Interviewer: The target is a Roadblock/LC7 domain-containing protein from a Euryarchaeota archaeon: MTMQAKEAIDKILHDLNNIRGIEASAALSRDGLLVSSTMTRNADILVAMSATMFGAAEVASRELDKGSLNRVIVETKNGLLIASGAGRKALLVVLVRDNSTLGHILLEMSKATEKMIDALENKGV

The starting antibody Fv, with heavy (HC) and light (LC) chains each numbered sequentially, is: VH: QVQLVESGGGVAQPGRSLRLSCAASGFTFSSSNMHWVRQAPGKGLEWVAGINPKSYAKYYTDSVKGRFTISRDNSRSTLYLDINSLRAEDTAVYYCARLTLILLPDDPNLWGLGTLVTVSS VL: DIQVTQSPSSLSAFVGDRVTITCRASQGIDSAVNWYQQKPGRAPKLLISSDDDLQRGVPSRFTASGSGTHFTLTISSLQPEDFATYYCQQWLFGLEYAFGGGTKVDIK

The predicted pose of the binder on its target:
């Protein structure tokens, strides 16, 4: 990953954090390595746990013939944790405090993962 | 200088134990996923074990589960592999490695030179 | 149970030949594949990732491609320094990785 790609991902997360209801966001590798975060602490714990949950859910989805996993949503008393694939190497994770506009949040996450894929996949010639 | 240096290899009898160590320098060890990879003489590479930065996720290849324990001491920038109930098929060069799906800027994929473990009766 | 197989296991080629090495995973997670070069008595060296991400000092004659369960490494014009053993490496799950069995490239 180039420094330009890292900076692009940093910007994607900062822009995503401006969406109403989103508390924090992180970009990580599917093997649980932090790439970028807007969190002030505990990002490494969140990243490792989210990678594990996403991987387990992906295996389950394939074993049940449901195909590739789209996202994992963890609903708690005080908010949501949402993990989405960003290509075959990366994940996007978002902490949601206010889910009254969940549909908009999911749409913005989908746009963010597309931008992350473009930044990470240096598919030039 | 960024490097990984393995030690603790040697000759051992079947059923005995060894501890391998890997000293890391020149990078932020405490933020890295760390791995052991082995290579039997004349054979291919075999991934053995992996551990995350905080040691709460540890993974092993099936042939070593229950016998090997991966661990780390972040204050000493050191990775360990405790090899118990040694078998002849554990004879290999053991590499310490930093493997990742995404190579961060200034965070290269990195391997040590390896330490040889020979299991013979 | 995901298995990674690599073919051929060995090949002989002349300098200047085009060489193709394949790596196949069993059905499962569509993940990226890394390619390593190893010379005798040395640790493996990361050569190229499947997305052609920057590996400084890797000659342009090396290219990688593939998706799903089928991946290739191509050397467009083999050079004397390319005679080595090549391994694919695939991420499986969590922190688990797997290596292909290797392809030894010898001088003919």
């Amino acid at each position: 990953m180039t420094m330009q790609a890292k900076e692009a991902i940093d910007k994607i997360l900062h822009d995503l954090n401006n969406i109403r209801g989103i508390e924090a966001s992180a970009a990580l590798s599917r093997d649980g390595l932090l790439v970028s975060s807007t969190m002030t602490r505990n990002a490494d714990i969140l990243v490792a746990m989210s990678a594990t949950m996403f991987g387990a859910a992906e295996v389950a989805s394939r074993e049940l013939d449901k195909g590739s996993l789209n996202r994992v949503i963890v609903e708690t008393k005080n908010g949501l944790l949402i993990a989405s694939g960003a290509g075959r190497k990366a994940l996007l994770v978002v902490l949601v405090r206010d889910n009254s506009t969940l549909g908009h949040i999911l749409l913005e996450m989908s746009k963010a993962t597309e931008k992350m894929i473009d930044a990470l996949e240096n598919k030039g010639v | 200088q960024v490097q990984l240096v393995e030690s603790g290899g040697g000759v051992a009898q079947p059923g005995r134990s060894l501890r391998l160590s890997c000293a890391a320098s020149g990078f932020t060890f405490s933020s890295s996923n760390m791995h052991w990879v082995r290579q039997a003489p004349g054979k291919g590479l075999e991934w053995v074990a992996g551990i995350n930065p905080k040691s709460y996720a540890k993974y092993y290849t099936d042939s070593v589960k229950g016998r090997f324990t991966i661990s780390r001491d972040n204050s000493r920038s050191t990775l360990y592999l405790d090899i118990n109930s040694l078998r002849a098929e554990d004879t290999a060069v053991y590499y310490c490695a930093r493997l990742t799906l995404i190579l961060l800027p200034d965070d290269p994929n990195l391997w040590g030179l390896g330490t040889l473990v020979t299991v013979s009766s | 149970d995901i298995q990674v197989t690599q073919s051929p296991s060995s090949l002989s080629a002349f300098v200047g030949d085009r060489v193709t090495i394949t790596c196949r995973a069993s059905q499962g997670i569509d993940s990226a594949v890394n390619w390593y070069q190893q010379k005798p008595g040395r640790a493996p060296k990361l050569l190229i990732s499947s997305d052609d991400d920057l590996q400084r000092g890797v000659p342009s004659r090396f290219t990688a491609s593939g998706s799903g369960t089928h991946f290739t490494l191509t050397i467009s014009s083999l050079q004397p320094e390319d005679f080595a053993t090549y391994y694919c490496q695939q991420w499986l799950f969590g922190l688990e990785y797997a290596f292909g069995g290797g392809t030894k490239v010898d001088i003919k």

Every structure and outcome here comes from a computer prediction, with nothing measured in a lab.

What does HC Ser31→Phe + HC Leu101→Tyr + LC Ser49→Gln do?

Designer: It ranks worse than the start. Originally, HC Leu101 in CDR-H3 lies against target Arg30 and Asp31, its backbone hydrogen-bonding to the aspartate. HC Ser31 in CDR-H1 and framework LC Ser49 only graze target Leu33 and Lys89, respectively. All three replacements are larger, so crowding is plausible, but the mutant has no reliable pose to confirm it.

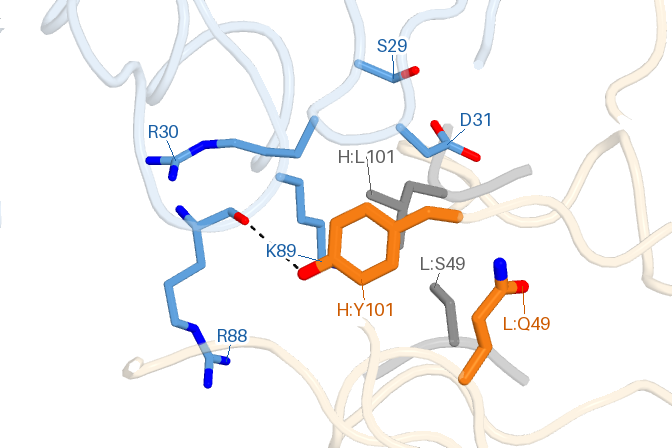
HC Leu101→Tyr and LC Ser49→Gln near target Arg30, Asp31 and Lys89, with old side chains gray, new ones orange and target residues blue. Throughout, dashed lines are the polar contacts of just the one model drawn; only those that persist from model to model count as bonds in the text.

Interviewer: What about LC Asp53→Tyr, in CDR-L2?

Designer: It scores level with the start, which remains the running best. The aspartate's hydrogen bond to the target Met1 backbone gives way to faint contact with target Glu121 and Asn122. HC Ile102 leaves target Val35, while HC Leu101 and LC Asp51 settle against target Lys89, so gains and losses may cancel.

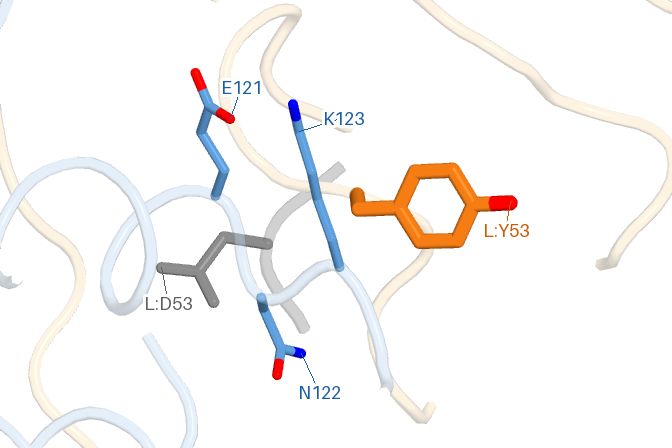
LC Asp53→Tyr with target Glu121, Asn122 and Lys123, the old binder overlaid on the new pose.

Interviewer: And LC Ile29→Glu + LC Trp91→Asp?

Designer: The calculation strongly disfavors it. LC Ile29 in CDR-L1 only brushes target Arg62, but LC Trp91 in CDR-L3 covers target Arg30 and Asp31. Trading that broad ring for a negative charge beside an aspartate is the likelier problem, though the mutations come together and the new pose is uncertain.

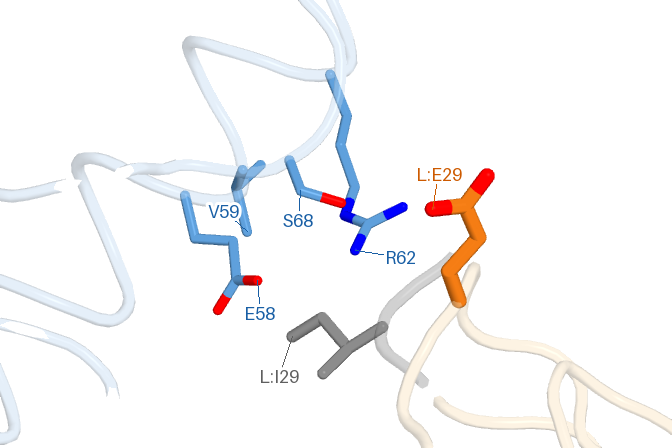
LC Ile29→Glu overlaid on the earlier pose, near target Glu58, Val59 and Arg62.

Interviewer: How does HC Tyr59→His + LC Leu54→Ile + LC Leu95→Asp fare?

Designer: It scores far below the running best, with no dependable pose. Beforehand, HC Tyr59 in CDR-H2 skims target Thr52, LC Leu54 in CDR-L2 has no consistent contact, and LC Leu95 in CDR-L3 rests on target Asp31. Repulsion between that aspartate and the new one is a reasonable guess.

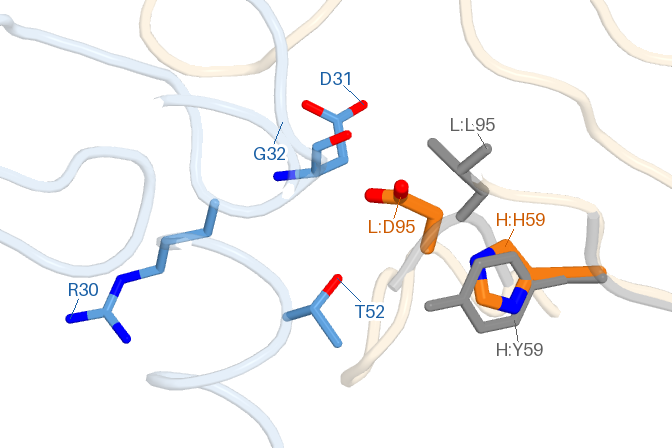
LC Leu95→Asp and HC Tyr59→His overlaid on the earlier pose, with target Asp31 and Thr52.

Interviewer: What happens with HC Asn33→His + HC Leu99→Lys + HC Thr100→Tyr?

Designer: It is predicted to diminish binding sharply. HC Asn33 in CDR-H1 hydrogen-bonds to the target Asp31 backbone. In CDR-H3, HC Leu99 and HC Thr100 lightly touch the same aspartate, the threonine also reaching target Ser29 and Leu33. Lysine offers a complementary charge, but these bulkier or longer side chains may not fit. The mutant cannot be placed confidently, so the cause stays open.

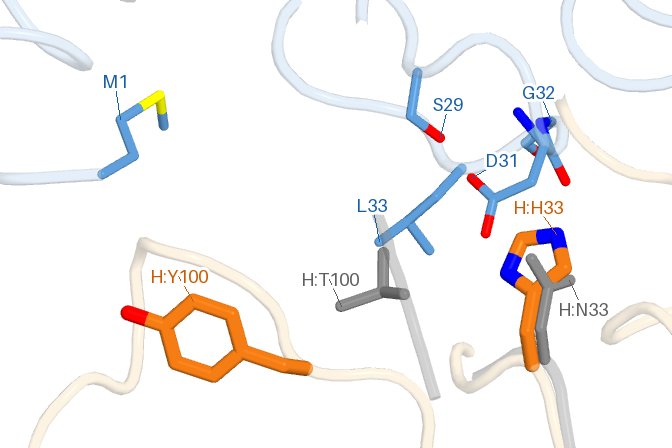
HC Asn33→His and HC Thr100→Tyr overlaid on the earlier pose, around target Ser29, Asp31 and Leu33.

Interviewer: What does HC Leu101→Gly do alone?

Designer: The ranking hardly moves, and leucine stays. Glycine gives up the packing and the backbone hydrogen bond, keeping only slight contact with target Asp31. The pose shifts: HC Ile102 trades target Met1, Ser29 and Val35 for Arg30, while HC Tyr56 and HC Tyr59 meet target Asp44 and Thr52. Those contacts may compensate.

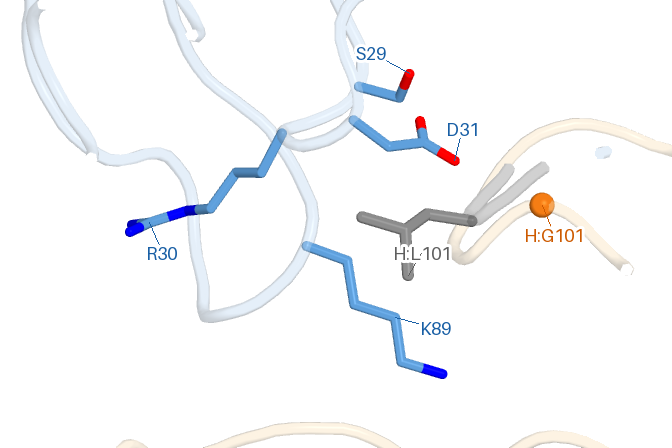
HC Leu101→Gly with target Ser29, Arg30, Asp31 and Lys89.

Interviewer: And HC Leu104→Ser, further along CDR-H3?

Designer: It ranks better and becomes the running best. Leucine leans on target Val35, whereas serine hydrogen-bonds to the target Met1 backbone. HC Leu101 also gains target Lys89, although HC Ile102 loses target Val35 and Leu120, and HC Pro105 loses target Met3. A small polar residue seems to suit this spot by the target's N-terminus, even at the cost of hydrophobic contact.

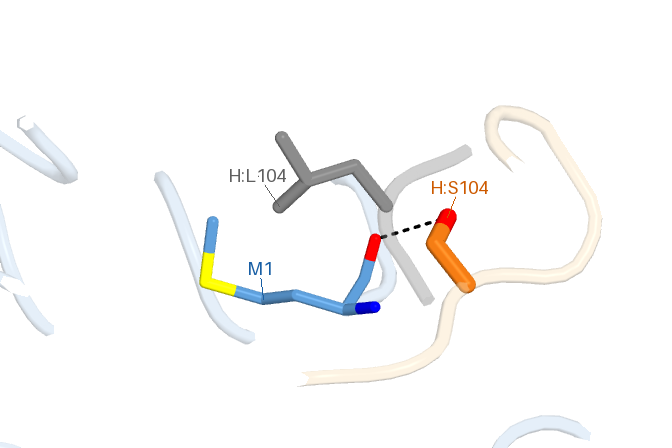
HC Leu104→Ser beside target Met1, the old binder overlaid on the new pose.

Interviewer: Where does LC Leu95→Tyr land?

Designer: It scores below the running best. Tyrosine keeps leucine's contact with target Asp31 and adds Gly32, and other contacts appear with target Thr52, Gly55 and Lys89. However, HC Asn33 loses a hydrogen bond to target Asp31. The larger ring may disturb an arrangement that matters more than the additions.

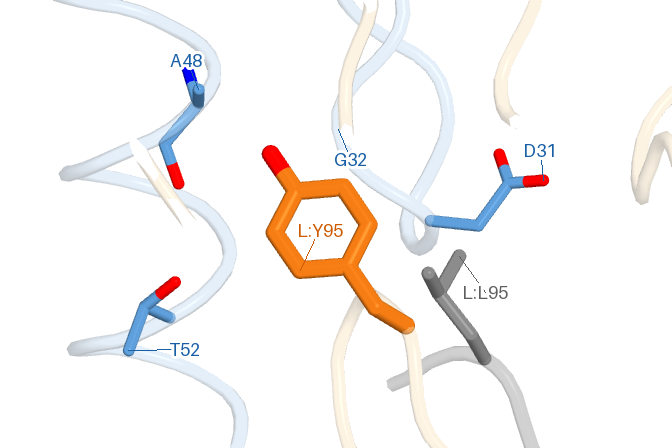
LC Leu95→Tyr with target Asp31, Gly32, Ala48 and Thr52.

Interviewer: How about HC Leu101→Pro + LC Asp52→Tyr?

Designer: The pair is disfavored by the calculation. Proline lacks a backbone NH, and leucine's packing and hydrogen bond dwindle to glancing contact with target Asp31 and Leu33. In CDR-L2, LC Asp52 sits against target Lys123, while tyrosine finds no steady partner. The pose shifts, and HC Ser104 loses its bond to target Met1. Since glycine is tolerated at HC 101, proline's rigidity or the LC mutation seems a likelier cause than losing leucine.

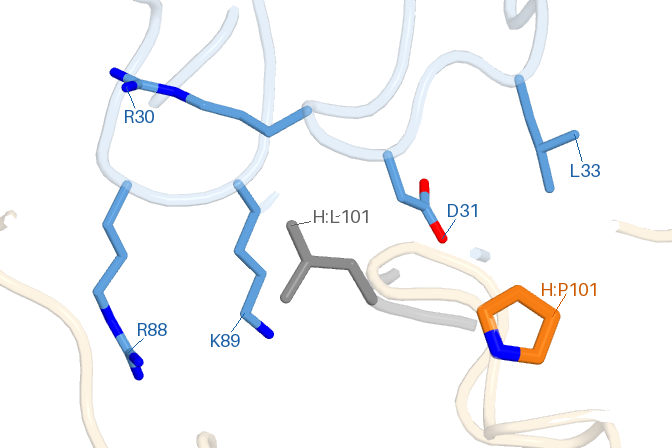
HC Leu101→Pro with target Arg30, Asp31, Leu33 and Lys89.

Interviewer: What comes of LC Asp30→Pro, in CDR-L1?

Designer: It ranks about the same and is not carried forward. Aspartate forms a salt bridge with target Arg88, whereas proline merely brushes target Arg62 and Arg88. That bridge apparently adds little, as is common when water competes for the charges.

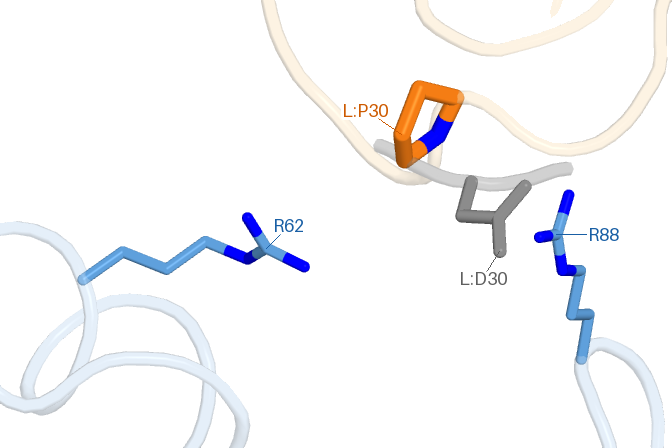
LC Asp30→Pro near target Arg62 and Arg88.

Interviewer: And HC Lys54→Arg + HC Ala57→Val, both in CDR-H2?

Designer: Together they are predicted to boost binding, and both join the running best. HC Lys54 bridges to target Asp44 in the starting design but by now hardly reaches it. Arginine makes that salt bridge and also lies against target Ile45. Valine keeps alanine's light touch on target Thr52 and adds one on Met49. Arginine's reach and broad charged group may explain the gain, but the pair does not separate the two effects.

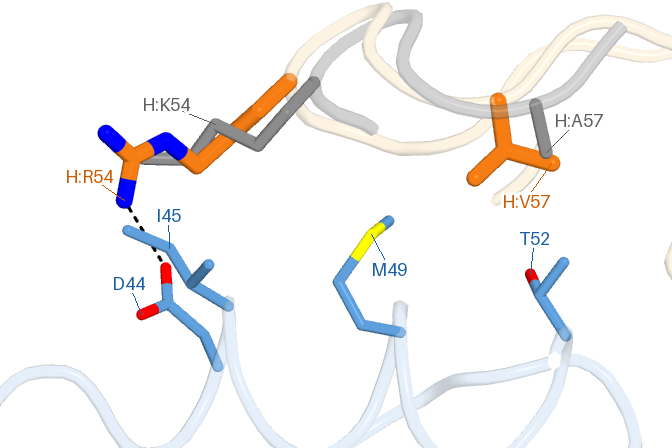
HC Lys54→Arg and HC Ala57→Val with target Asp44, Ile45, Met49 and Thr52.

Interviewer: What about HC Tyr56→Leu + HC Thr100→Ser + LC Ala32→Val?

Designer: This mutant scores above the running best and replaces it. In CDR-H2, HC Leu56 nestles against target Ile45 and Met49, helix residues that tyrosine only skims. In CDR-L1, LC Val32 presses on target Arg88 and Lys89, which alanine scarcely reaches, and the LC Ser31 backbone gains a hydrogen bond to that arginine. HC Ser100 keeps threonine's faint contacts. Closer aliphatic packing at two sites probably helps, though no single mutation can take the credit.

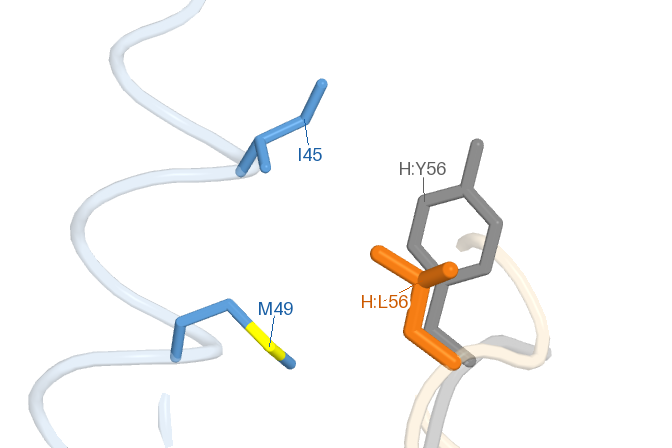
HC Tyr56→Leu beside target Ile45 and Met49.

Interviewer: How does HC Pro53→Arg, in CDR-H2, compare?

Designer: It ranks worse. Arginine keeps proline's contact with target Leu33 and adds a salt bridge to target Asp44, while LC Asp30 regains its bridge to target Arg88. The contacts do not explain the drop; perhaps proline helps hold the loop's shape.

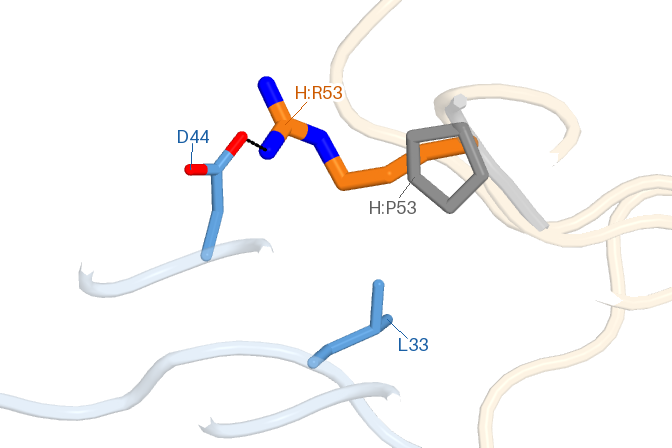
HC Pro53→Arg with target Leu33 and Asp44.

Interviewer: And HC Arg54→Lys + HC Ile102→Leu + HC Ser104→Leu?

Designer: The calculation disfavors it. Lysine still bridges to target Asp44 but lacks the Ile45 contact. HC Ile102 fits against target Ser29 and Lys89, while leucine there only grazes the latter. At HC 104, a now faint contact with target Met1 becomes a faint one with Val35. LC Ser31 and LC Val32 also lose their hold on target Arg88. Several small losses may add up.

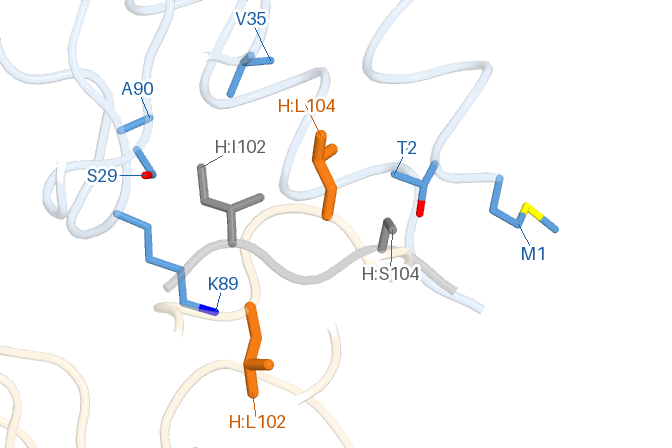
HC Ile102→Leu and HC Ser104→Leu with target Met1, Ser29, Val35 and Lys89.

Interviewer: Which design is best overall?

Designer: The one carrying HC Lys54→Arg + HC Tyr56→Leu + HC Ala57→Val + HC Thr100→Ser + HC Leu104→Ser + LC Ala32→Val. It ranks far better than the start and has a confidently predicted interface. Its sequence is: VH: QVQLVESGGGVAQPGRSLRLSCAASGFTFSSSNMHWVRQAPGKGLEWVAGINPRSLVKYYTDSVKGRFTISRDNSRSTLYLDINSLRAEDTAVYYCARLSLILSPDDPNLWGLGTLVTVSS VL: DIQVTQSPSSLSAFVGDRVTITCRASQGIDSVVNWYQQKPGRAPKLLISSDDDLQRGVPSRFTASGSGTHFTLTISSLQPEDFATYYCQQWLFGLEYAFGGGTKVDIK

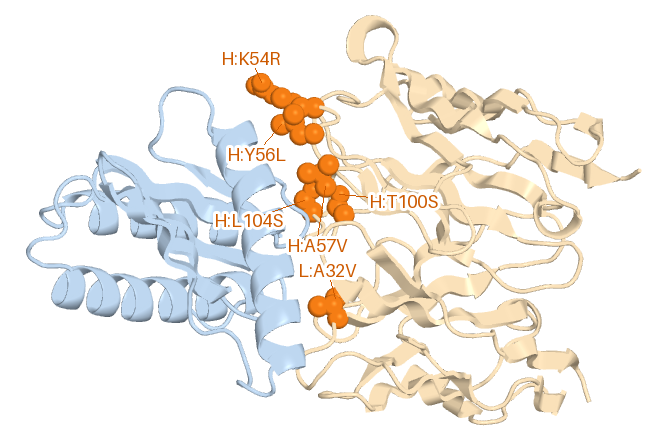
The whole complex, with the target pale blue, the binder pale orange and side chains that differ from the start as orange spheres.

Interviewer: So what does this target want from a binder?

Designer: The predictions favor a close, uncharged fit around the target loop from Arg30 to Leu33. HC Asn33 supplies hydrogen bonds, with packing from HC Pro53, HC Leu101, LC Trp91 and LC Leu95, although glycine is tolerated at HC 101. Along the target helix, they favor arginine at HC 54 for Asp44 and an aliphatic residue at HC 56 for Ile45 and Met49. Target Arg88 and Lys89 suit valine at LC 32, with HC Ile102 and the acidic LC Asp51 also engaging the lysine. Near target Met1, HC Leu103 pairs backbone to backbone, and small, polar serine is preferred at HC 104, the only gain traced to a single mutation.

The predictions argue against tyrosine at LC 95 and arginine at HC 53. Less certainly, since these come from combined mutations, they also discourage acids at LC 91 and LC 95 and bulkier HC residues around target Asp31. An added salt bridge or contact does not by itself improve predicted binding.